# Side chain by side chain: a minibinder for a THUMP domain protein

The target is a THUMP domain-containing protein from Candidatus Marsarchaeota group 2.

Target sequence: MGEHTLLVFTRMNREANAYYEFLDATQTLQLQVAQTIKTHSPGILILRVVFEGDLTTALREAFRKHIWLLRSLLKVTKADRVVDVDDEESISGLSAWINTWLNGAKYRITVHRVKNQETKARLIHLITSSIAAPVDLEAYEREVIMYLVDSKLYLTLGSENEISIQKLESYDDFDKSFS

Starting binder sequence: MSKEEVKEIIEFFKKSTEELSDGKNKLKKKAKGKEKELYKKAIAAMRKLNDIYYPVRGKLSKMPEEEGKKLLEELKKAHAEALKVIEDGIKKVK

Computed backbone of the complex, before any changes:
Amino acid sequence: MGEHTLLVFTRMNREANAYYEFLDATQTLQLQVAQTIKTHSPGILILRVVFEGDLTTALREAFRKHIWLLRSLLKVTKADRVVDVDDEESISGLSAWINTWLNGAKYRITVHRVKNQETKARLIHLITSSIAAPVDLEAYEREVIMYLVDSKLYLTLGSENEISIQKLESYDDFDKSFS
Amino acid sequence: MSKEEVKEIIEFFKKSTEELSDGKNKLKKKAKGKEKELYKKAIAAMRKLNDIYYPVRGKLSKMPEEEGKKLLEELKKAHAEALKVIEDGIKKVK
Repeated sequence: MGEHTLLVFTRMNREANAYYEFLDATQTLQLQVAQTIKTHSPGILILRVVFEGDLTTALREAFRKHIWLLRSLLKVTKADRVVDVDDEESISGLSAWINTWLNGAKYRITVHRVKNQETKARLIHLITSSIAAPVDLEAYEREVIMYLVDSKLYLTLGSENEISIQKLESYDDFDKSFS
Repeated sequence: MSKEEVKEIIEFFKKSTEELSDGKNKLKKKAKGKEKELYKKAIAAMRKLNDIYYPVRGKLSKMPEEEGKKLLEELKKAHAEALKVIEDGIKKVK
């Protein structure tokens, strides 16, 4: 109930810096960090947090308000599902859930941190096995995002659940803030 | 350093960032249009605080008292510099 998994991307060897930046930027939110998980990938932390309401909107607003604080924190992605990469039945089982969320919209799948193209193709095949919606890499309306970290796939439904600090900084400083 | 000395540094940073952030927002509202260089200068000055504080935030309790006092003085100096940049910027856009 209100528990979420966040992928937190940081500058290499700056995980602690980024963690404290996250805490300071979100201090006014009713957000509790229940667990911090180190990964075997430098620059990636996993946070389990408790928050009631629309977490992604709350985080985006908090980060924008405190954008100048955020130097080591690079990106935060809310994972909607987590599965073992070698559990093909579980991966396949996500397909129906994704299909329901897509509701016929044109979509694309973005897979991060998978170097082997055959593995990438296999994962895409499994995840799309029960999707009826059309794929459109150029004019997609919805995006399914996957990250491979420590043998687990973290799935995010919608690019709106990915918060890039660099992108927020660009909007704040130049084109959007000084129209 | 002692728990109280660590707390003093953390609380100073917190209060400093709140004050600077309020001033930054006032500057942003007044500096509409072509005055984005003033806002960028303020952001750069405020980030000097971050560059001093966050690299050592997780290590404060292990920091010798002398280094902790230097850190606090550096933070106070960076705060004053950032505040001046913000206040000067606000004055310019009037």

Nothing here has been measured in a lab: all structures and effects on binding are computed predictions.

## 1. What do asparagine in place of Arg47 and glutamate in place of Asp51 do to the binder?

Prediction: The variant ranks far worse, so the starting sequence remains the working design, the one each new variant is built from and compared with.

Binder Arg47 hydrogen-bonds to the backbone of target Trp68 and forms a salt bridge with target Glu169, while binder Asp51 pairs with target Arg71. The shorter asparagine manages only a hydrogen bond to Arg71, and glutamate, despite keeping the charge, finds no lasting partner. The binder also shifts, losing other contacts with Trp68. Side-chain length may matter at either position.

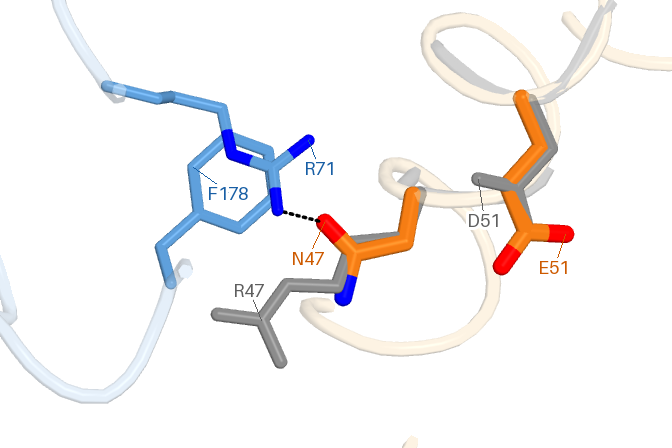
Asparagine in place of Arg47 and glutamate in place of Asp51, with the old binder overlaid on the new pose, old side chains in gray, new ones in orange, and target Arg71 and Phe178 in blue. These views use one predicted model apiece and draw its polar contacts as dashes; a bond that most other predictions lack is treated as absent in the text.

## 2. What about asparagine in place of Arg47 with glutamine in place of Tyr54?

Prediction: Computed binding goes down sharply. Binder Tyr54 nestles among target Asn17, Tyr20, Glu21, Asp24 and Leu69, and hydrogen-bonds to Asp24. Glutamine can form hydrogen bonds too, but has no broad ring to cover that surface. The variant cannot be placed reliably on the target, so its contacts are unknown, and either change could be responsible.

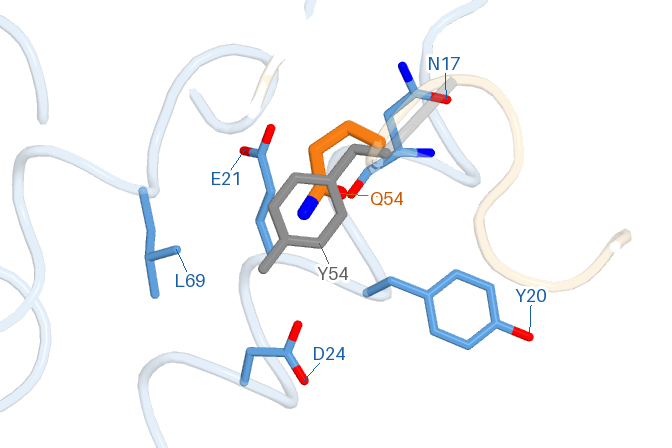
Glutamine in place of Tyr54, overlaid on the earlier pose near target Tyr20, Asp24 and Leu69.

## 3. How does lysine in place of Arg57 fare?

Prediction: The calculation strongly disfavors it. Arg57, in a binder loop, rests against target Tyr20, whereas the lysine variant has no dependable bound position. Both side chains are positive, so the difference may lie in shape: arginine ends in a flat group well suited to lying against an aromatic ring.

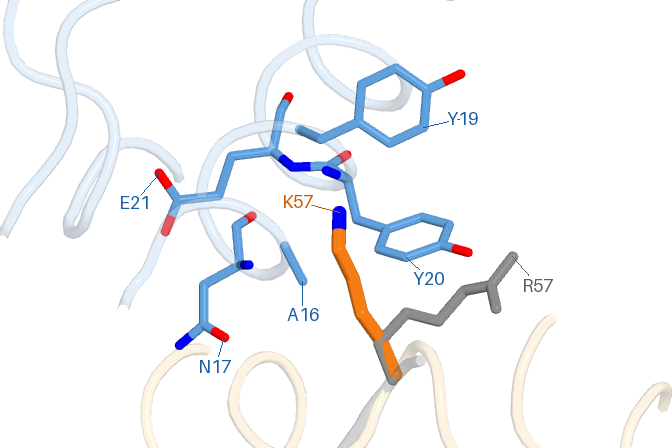
Lysine in place of Arg57, superimposed on the earlier pose beside target Asn17, Tyr20 and Glu21.

## 4. What happens with serine in place of Tyr54?

Prediction: This variant ranks far below the working design. Serine keeps a hydroxyl on the binder's second helix, but is probably too short to reach target Asp24 or fill the space between target Tyr20 and Leu69. No convincing complex emerges.

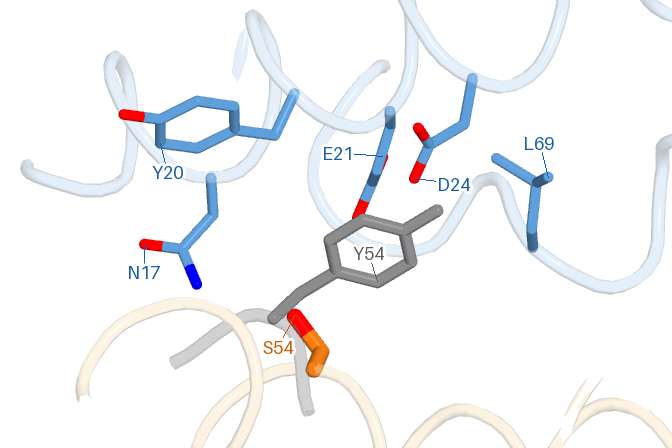
Serine in place of Tyr54, with target Tyr20, Glu21, Asp24 and Leu69.

## 5. What comes of tyrosine in place of both Ala31 and Pro55?

Prediction: The result is a large drop in computed binding. Ala31, on the binder's first helix, only grazes target Phe178, and binder Pro55, in a loop, just brushes target Asn17. With two tyrosines, the binder's placement becomes uncertain. Added bulk or the loss of proline's rigidity could be the cause, but such faint contacts explain little.

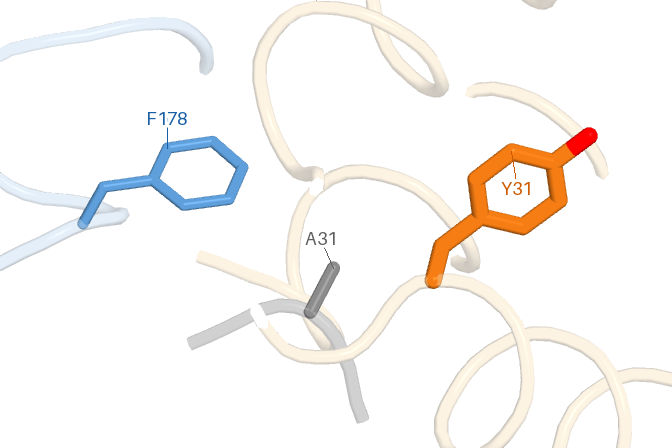
Tyrosine in place of Ala31, overlaid on the earlier pose near target Phe178.

## 6. How about leucine in place of both Ser21 and Tyr39?

Prediction: The pair ranks worse. On the binder's first helix, Leu21 settles against target Trp68, which serine hardly reaches. On the second, Leu39 cannot make tyrosine's hydrogen bond to target Asp172. The binder shifts, and its Lys24 and Ile43 come away from Trp68, so the losses seem to outweigh the new hydrophobic contact.

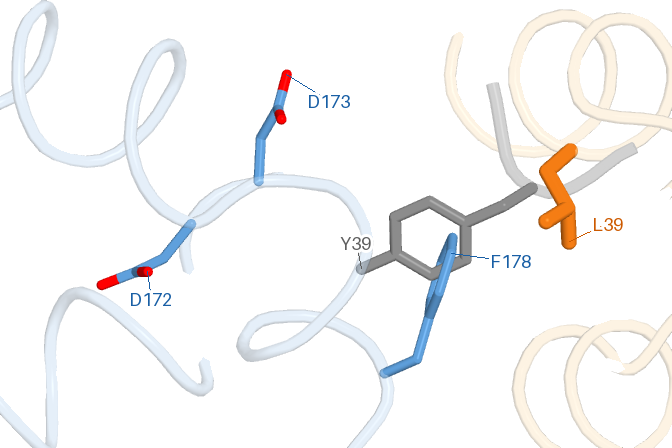
Leucine in place of Tyr39, with target Asp172, Asp173 and Phe178.

## 7. What does alanine in place of Tyr54 do?

Prediction: Computed binding falls steeply. A methyl group offers neither the ring that meets target Tyr20 and Leu69 nor the hydrogen bond to target Asp24, and the binder has no well-defined position. Together with the serine variant, this suggests that a small side chain cannot serve here, polar or not.

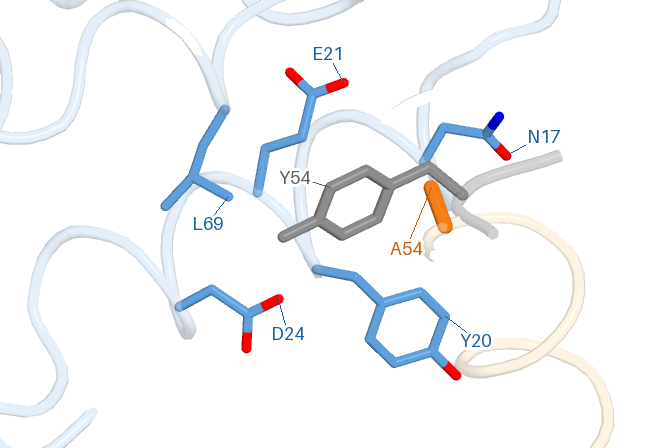
Alanine in place of Tyr54, with target Asn17, Tyr20, Asp24 and Leu69.

## 8. Where does glutamate in place of Arg57 rank?

Prediction: It ranks far worse. The arginine that leans on target Tyr20 is gone, and no trustworthy arrangement is found. Repulsion from target Glu21 and Asp24 might contribute, but positively charged lysine also fares badly, so losing arginine's shape is the reading that fits both variants.

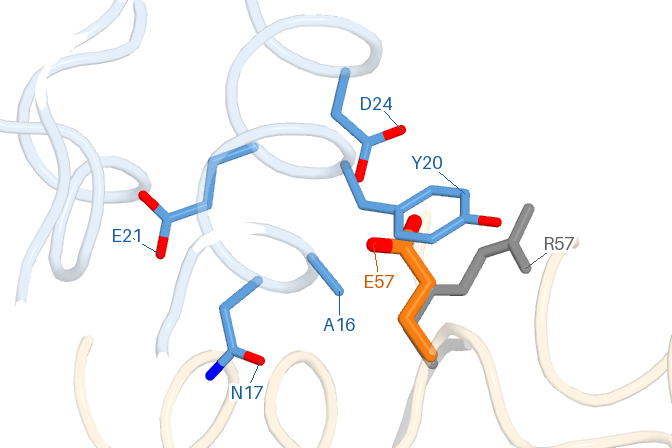
Glutamate in place of Arg57, set on the earlier pose with target Tyr20, Glu21 and Asp24.

## 9. What follows from arginine in place of Tyr39 and threonine in place of Asn50?

Prediction: The combination is heavily disfavored by the calculation. Binder Tyr39 hydrogen-bonds to target Asp172, and binder Asn50 to the backbone of target Trp68 and Leu69. Arginine could in principle pair with the aspartate, while threonine may lack asparagine's reach, but the modelled complex is too uncertain to check either idea.

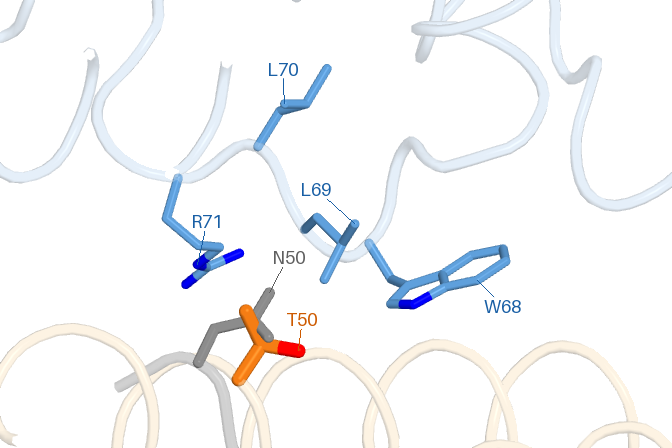
Threonine in place of Asn50, with target Trp68, Leu69 and Arg71.

## 10. How do leucine in place of Glu35 and glutamine in place of Pro55 perform?

Prediction: They rank far worse together. Both sit in binder loops, where Glu35 has no persistent partner on the target and Pro55 only skims target Asn17. These contacts do not explain why the variant lacks a reliable placement. Both variants that replace Pro55 do poorly, hinting at a structural role, though each carries a second change.

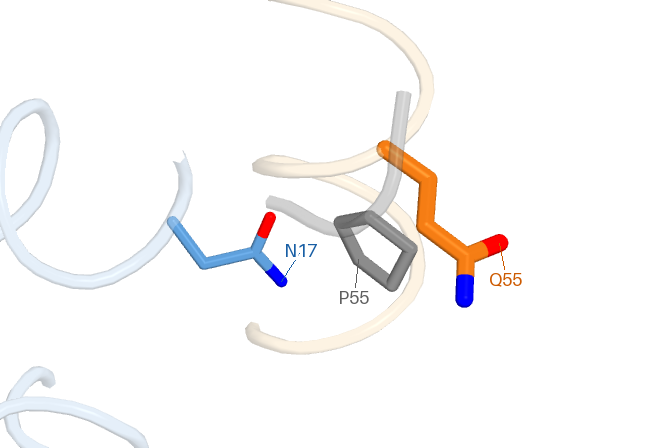
Glutamine in place of Pro55, beside target Asn17.

## 11. What about arginine in place of Tyr54 and glutamate in place of Gly58?

Prediction: Computed binding goes far down. Arginine is large, but is a charged, flexible substitute for the ring lying against target Tyr20 and Leu69. Glutamate adds bulk and charge where the binder's loop lightly meets Tyr20. No clear binding mode results, and the earlier variants suggest that losing Tyr54 could be enough.

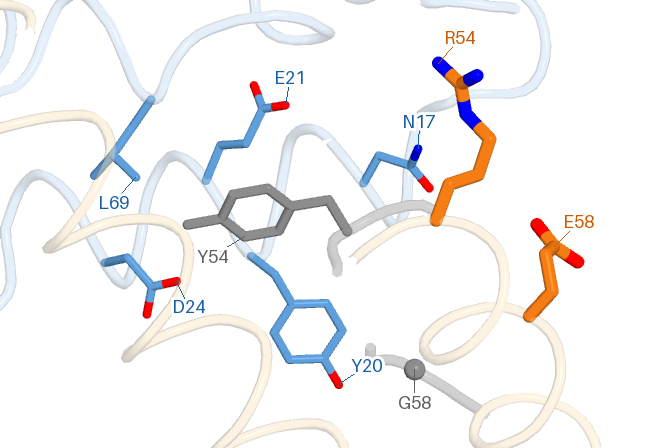
Arginine in place of Tyr54 and glutamate in place of Gly58, overlaid on the earlier pose with target Tyr20, Glu21 and Asp24.

## 12. What is the effect of arginine in place of Lys24 and leucine in place of Asp51?

Prediction: The calculation disfavors this variant by a wide margin. Binder Lys24 lies along target Trp68, and arginine preserves its charge. Leucine, however, cannot reproduce the salt bridge from binder Asp51 to target Arg71. That is a plausible cost, but the new geometry is unresolved and the changes are not tested separately.

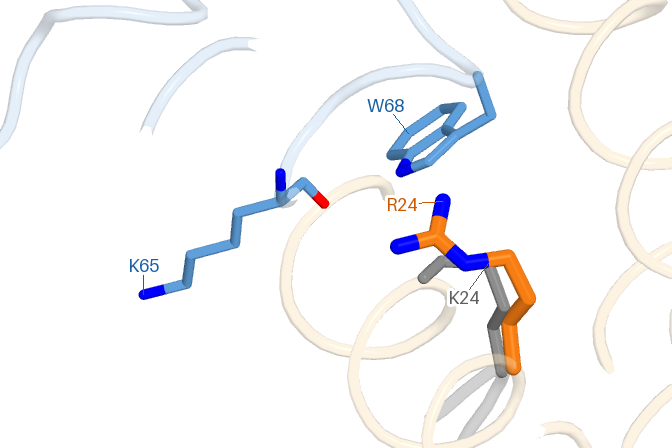
Arginine in place of Lys24, superimposed on the earlier pose near target Lys65 and Trp68.

## 13. How do tyrosine in place of Phe13 and glutamate in place of Gly58 compare?

Prediction: They rank far worse than the working design. Binder Phe13 makes a hydrophobic contact with target Leu69, where an added hydroxyl may be awkward to bury. Glutamate could also strain the binder loop, since glycine allows backbone angles that other residues resist. Without a credible bound structure, the cause stays open.

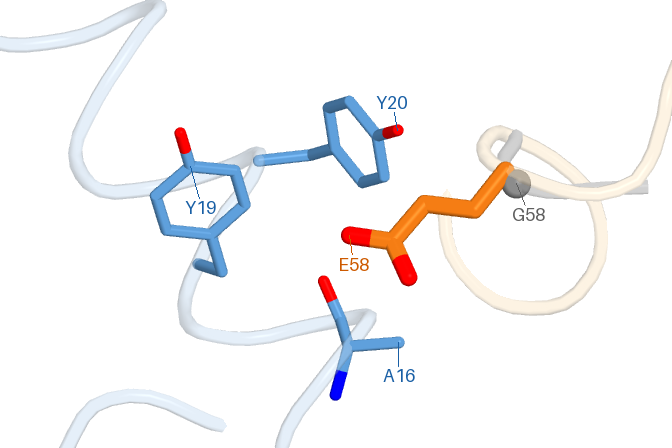
Glutamate in place of Gly58, set on the earlier pose beside target Ala16, Tyr19 and Tyr20.

## 14. What happens with serine in place of Lys28?

Prediction: Computed binding goes up sharply, and this variant becomes the working design.

Binder Lys28 forms a salt bridge with target Asp172, while serine makes no sustained contact at all. The gains appear further along the first helix: binder Phe13 now meets target Asp24, and binder Lys14 lies against target Gln27 with a backbone hydrogen bond. Binder Tyr54 stops pressing against Asp24 but keeps its hydrogen bond there. One interpretation is that releasing the salt bridge lets the helix settle more favorably.

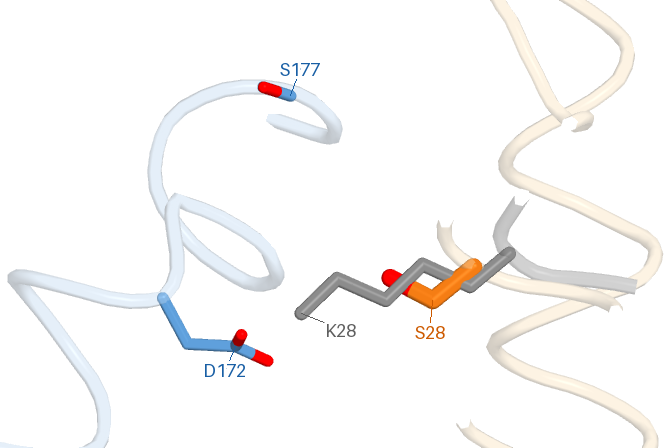
Serine in place of Lys28, with target Asp172 and Ser177.

## 15. How does valine in place of Thr17 fare?

Prediction: It ranks far worse than the working design, which now carries Ser28. Binder Thr17 sits against target Trp68 and Leu69. Valine is similar in size and more hydrophobic, a reasonable match for those neighbors, yet the binder adopts a different pose in which Val17 has no consistent contact. Local chemistry does not explain the move.

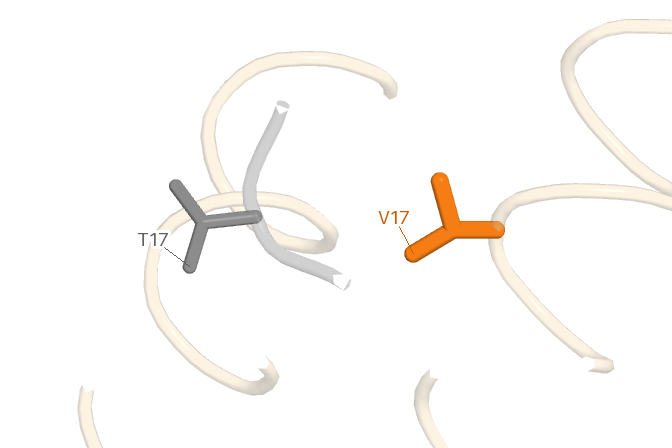
Valine in place of Thr17, with the old binder overlaid on the new pose and no target residue near enough to draw.

## 16. What do leucine in place of Lys24 and phenylalanine in place of Tyr54 do?

Prediction: Computed binding drops a long way. Leucine shortens the binder side chain beside target Trp68 and removes its charge. Phenylalanine keeps the ring but lacks the hydroxyl for bonding to target Asp24. The variant cannot be positioned with any certainty, which fits a role for that hydroxyl, although the leucine may be responsible.

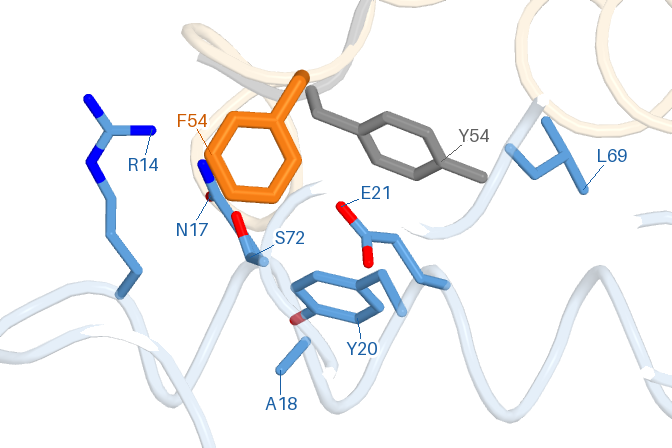
Phenylalanine in place of Tyr54, overlaid on the earlier pose among target Tyr20, Glu21 and Leu69.

## 17. What comes of valine in place of Thr17 with isoleucine in place of Tyr39?

Prediction: The calculation favors the pair, and both changes join Ser28 in the working design.

Binder Val17 now rests on target Trp68 and Leu69, as threonine does, but presents a wholly nonpolar surface. Binder Ile39 gives up tyrosine's hydrogen bond to target Asp172 and its contact with target Phe174. Around Trp68, binder Arg47 gains a close contact, binder Leu20 and Lys24 lose theirs, and binder Asn50 loses a hydrogen bond.

Since valine alone ranks far worse, the change at position 39 makes the difference in this setting, perhaps by letting the binder sit where valine can reach the hydrophobic patch. Isoleucine is never tested without the valine.

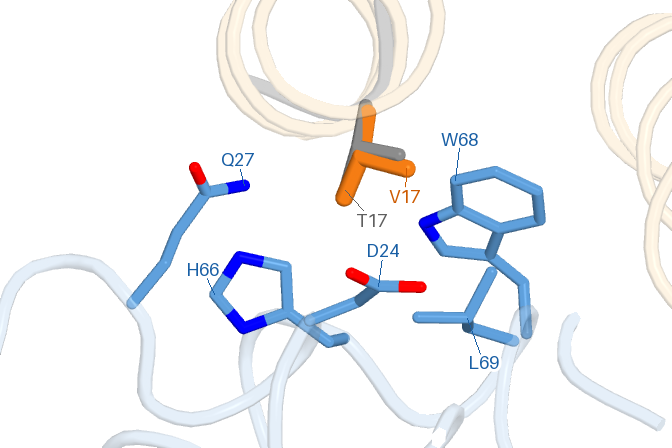
Valine in place of Thr17, with target Gln27, His66, Trp68 and Leu69.

## 18. Where do serine in place of Asn50 and leucine in place of Gly89 rank?

Prediction: Computed binding is about the same, and the working design is kept. Binder Asn50 hydrogen-bonds to the backbone of target Leu69 and touches target Arg71, whereas serine only brushes target Trp68 and Leu69. Position 89, on the binder's third helix, has no regular target contact either way. Binder Leu20 regains its contact with Trp68, which may offset the loss.

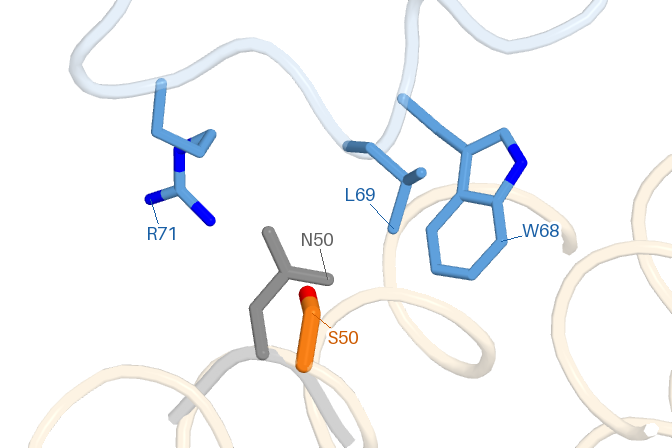
Serine in place of Asn50, with target Trp68, Leu69 and Arg71.

## The best-ranked design

Variant 17 is the best overall and ranks far better than the start. It carries valine in place of Thr17, serine in place of Lys28 and isoleucine in place of Tyr39, and its interface is predicted with confidence.

Final sequence: MSKEEVKEIIEFFKKSVEELSDGKNKLSKKAKGKEKELIKKAIAAMRKLNDIYYPVRGKLSKMPEEEGKKLLEELKKAHAEALKVIEDGIKKVK

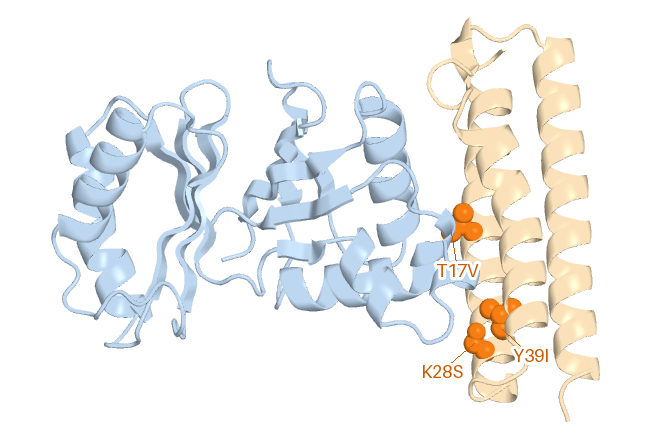
The whole final complex, with the target in pale blue, the binder in pale orange and the side chains that differ from the start as orange spheres.

## What this target wants from a binder

The predictions favor a largely nonpolar cover over target Trp68 and Leu69, supplied here by binder Phe13, Val17 and Met46. Polar contacts from the first helix border it: binder Lys14 pairs with target Asp24, binder Glu18 and Asp22 pair with target Lys65, and Glu18 also hydrogen-bonds to target Gln27 and His66. Those charged binder positions are never varied, so their importance is inferred from the modelled structure.

The clearest preferences are for tyrosine at binder position 54, with its ring against target Tyr20, Glu21 and Leu69 and a hydrogen bond to Asp24, and for arginine at position 57, against Tyr20. Paired changes give weaker support for keeping binder Arg47, which reaches the backbone of target Trp68, and binder Asp51, opposite target Arg71. Position 50 appears able to take serine as well as asparagine.

The calculation disfavors small side chains at binder position 54, lysine or glutamate at 57, and every pair that replaces Pro55 or Gly58. It does not require bonds to target Asp172: it favors a short, neutral serine at position 28, and favors valine at 17 only with isoleucine alongside it at 39.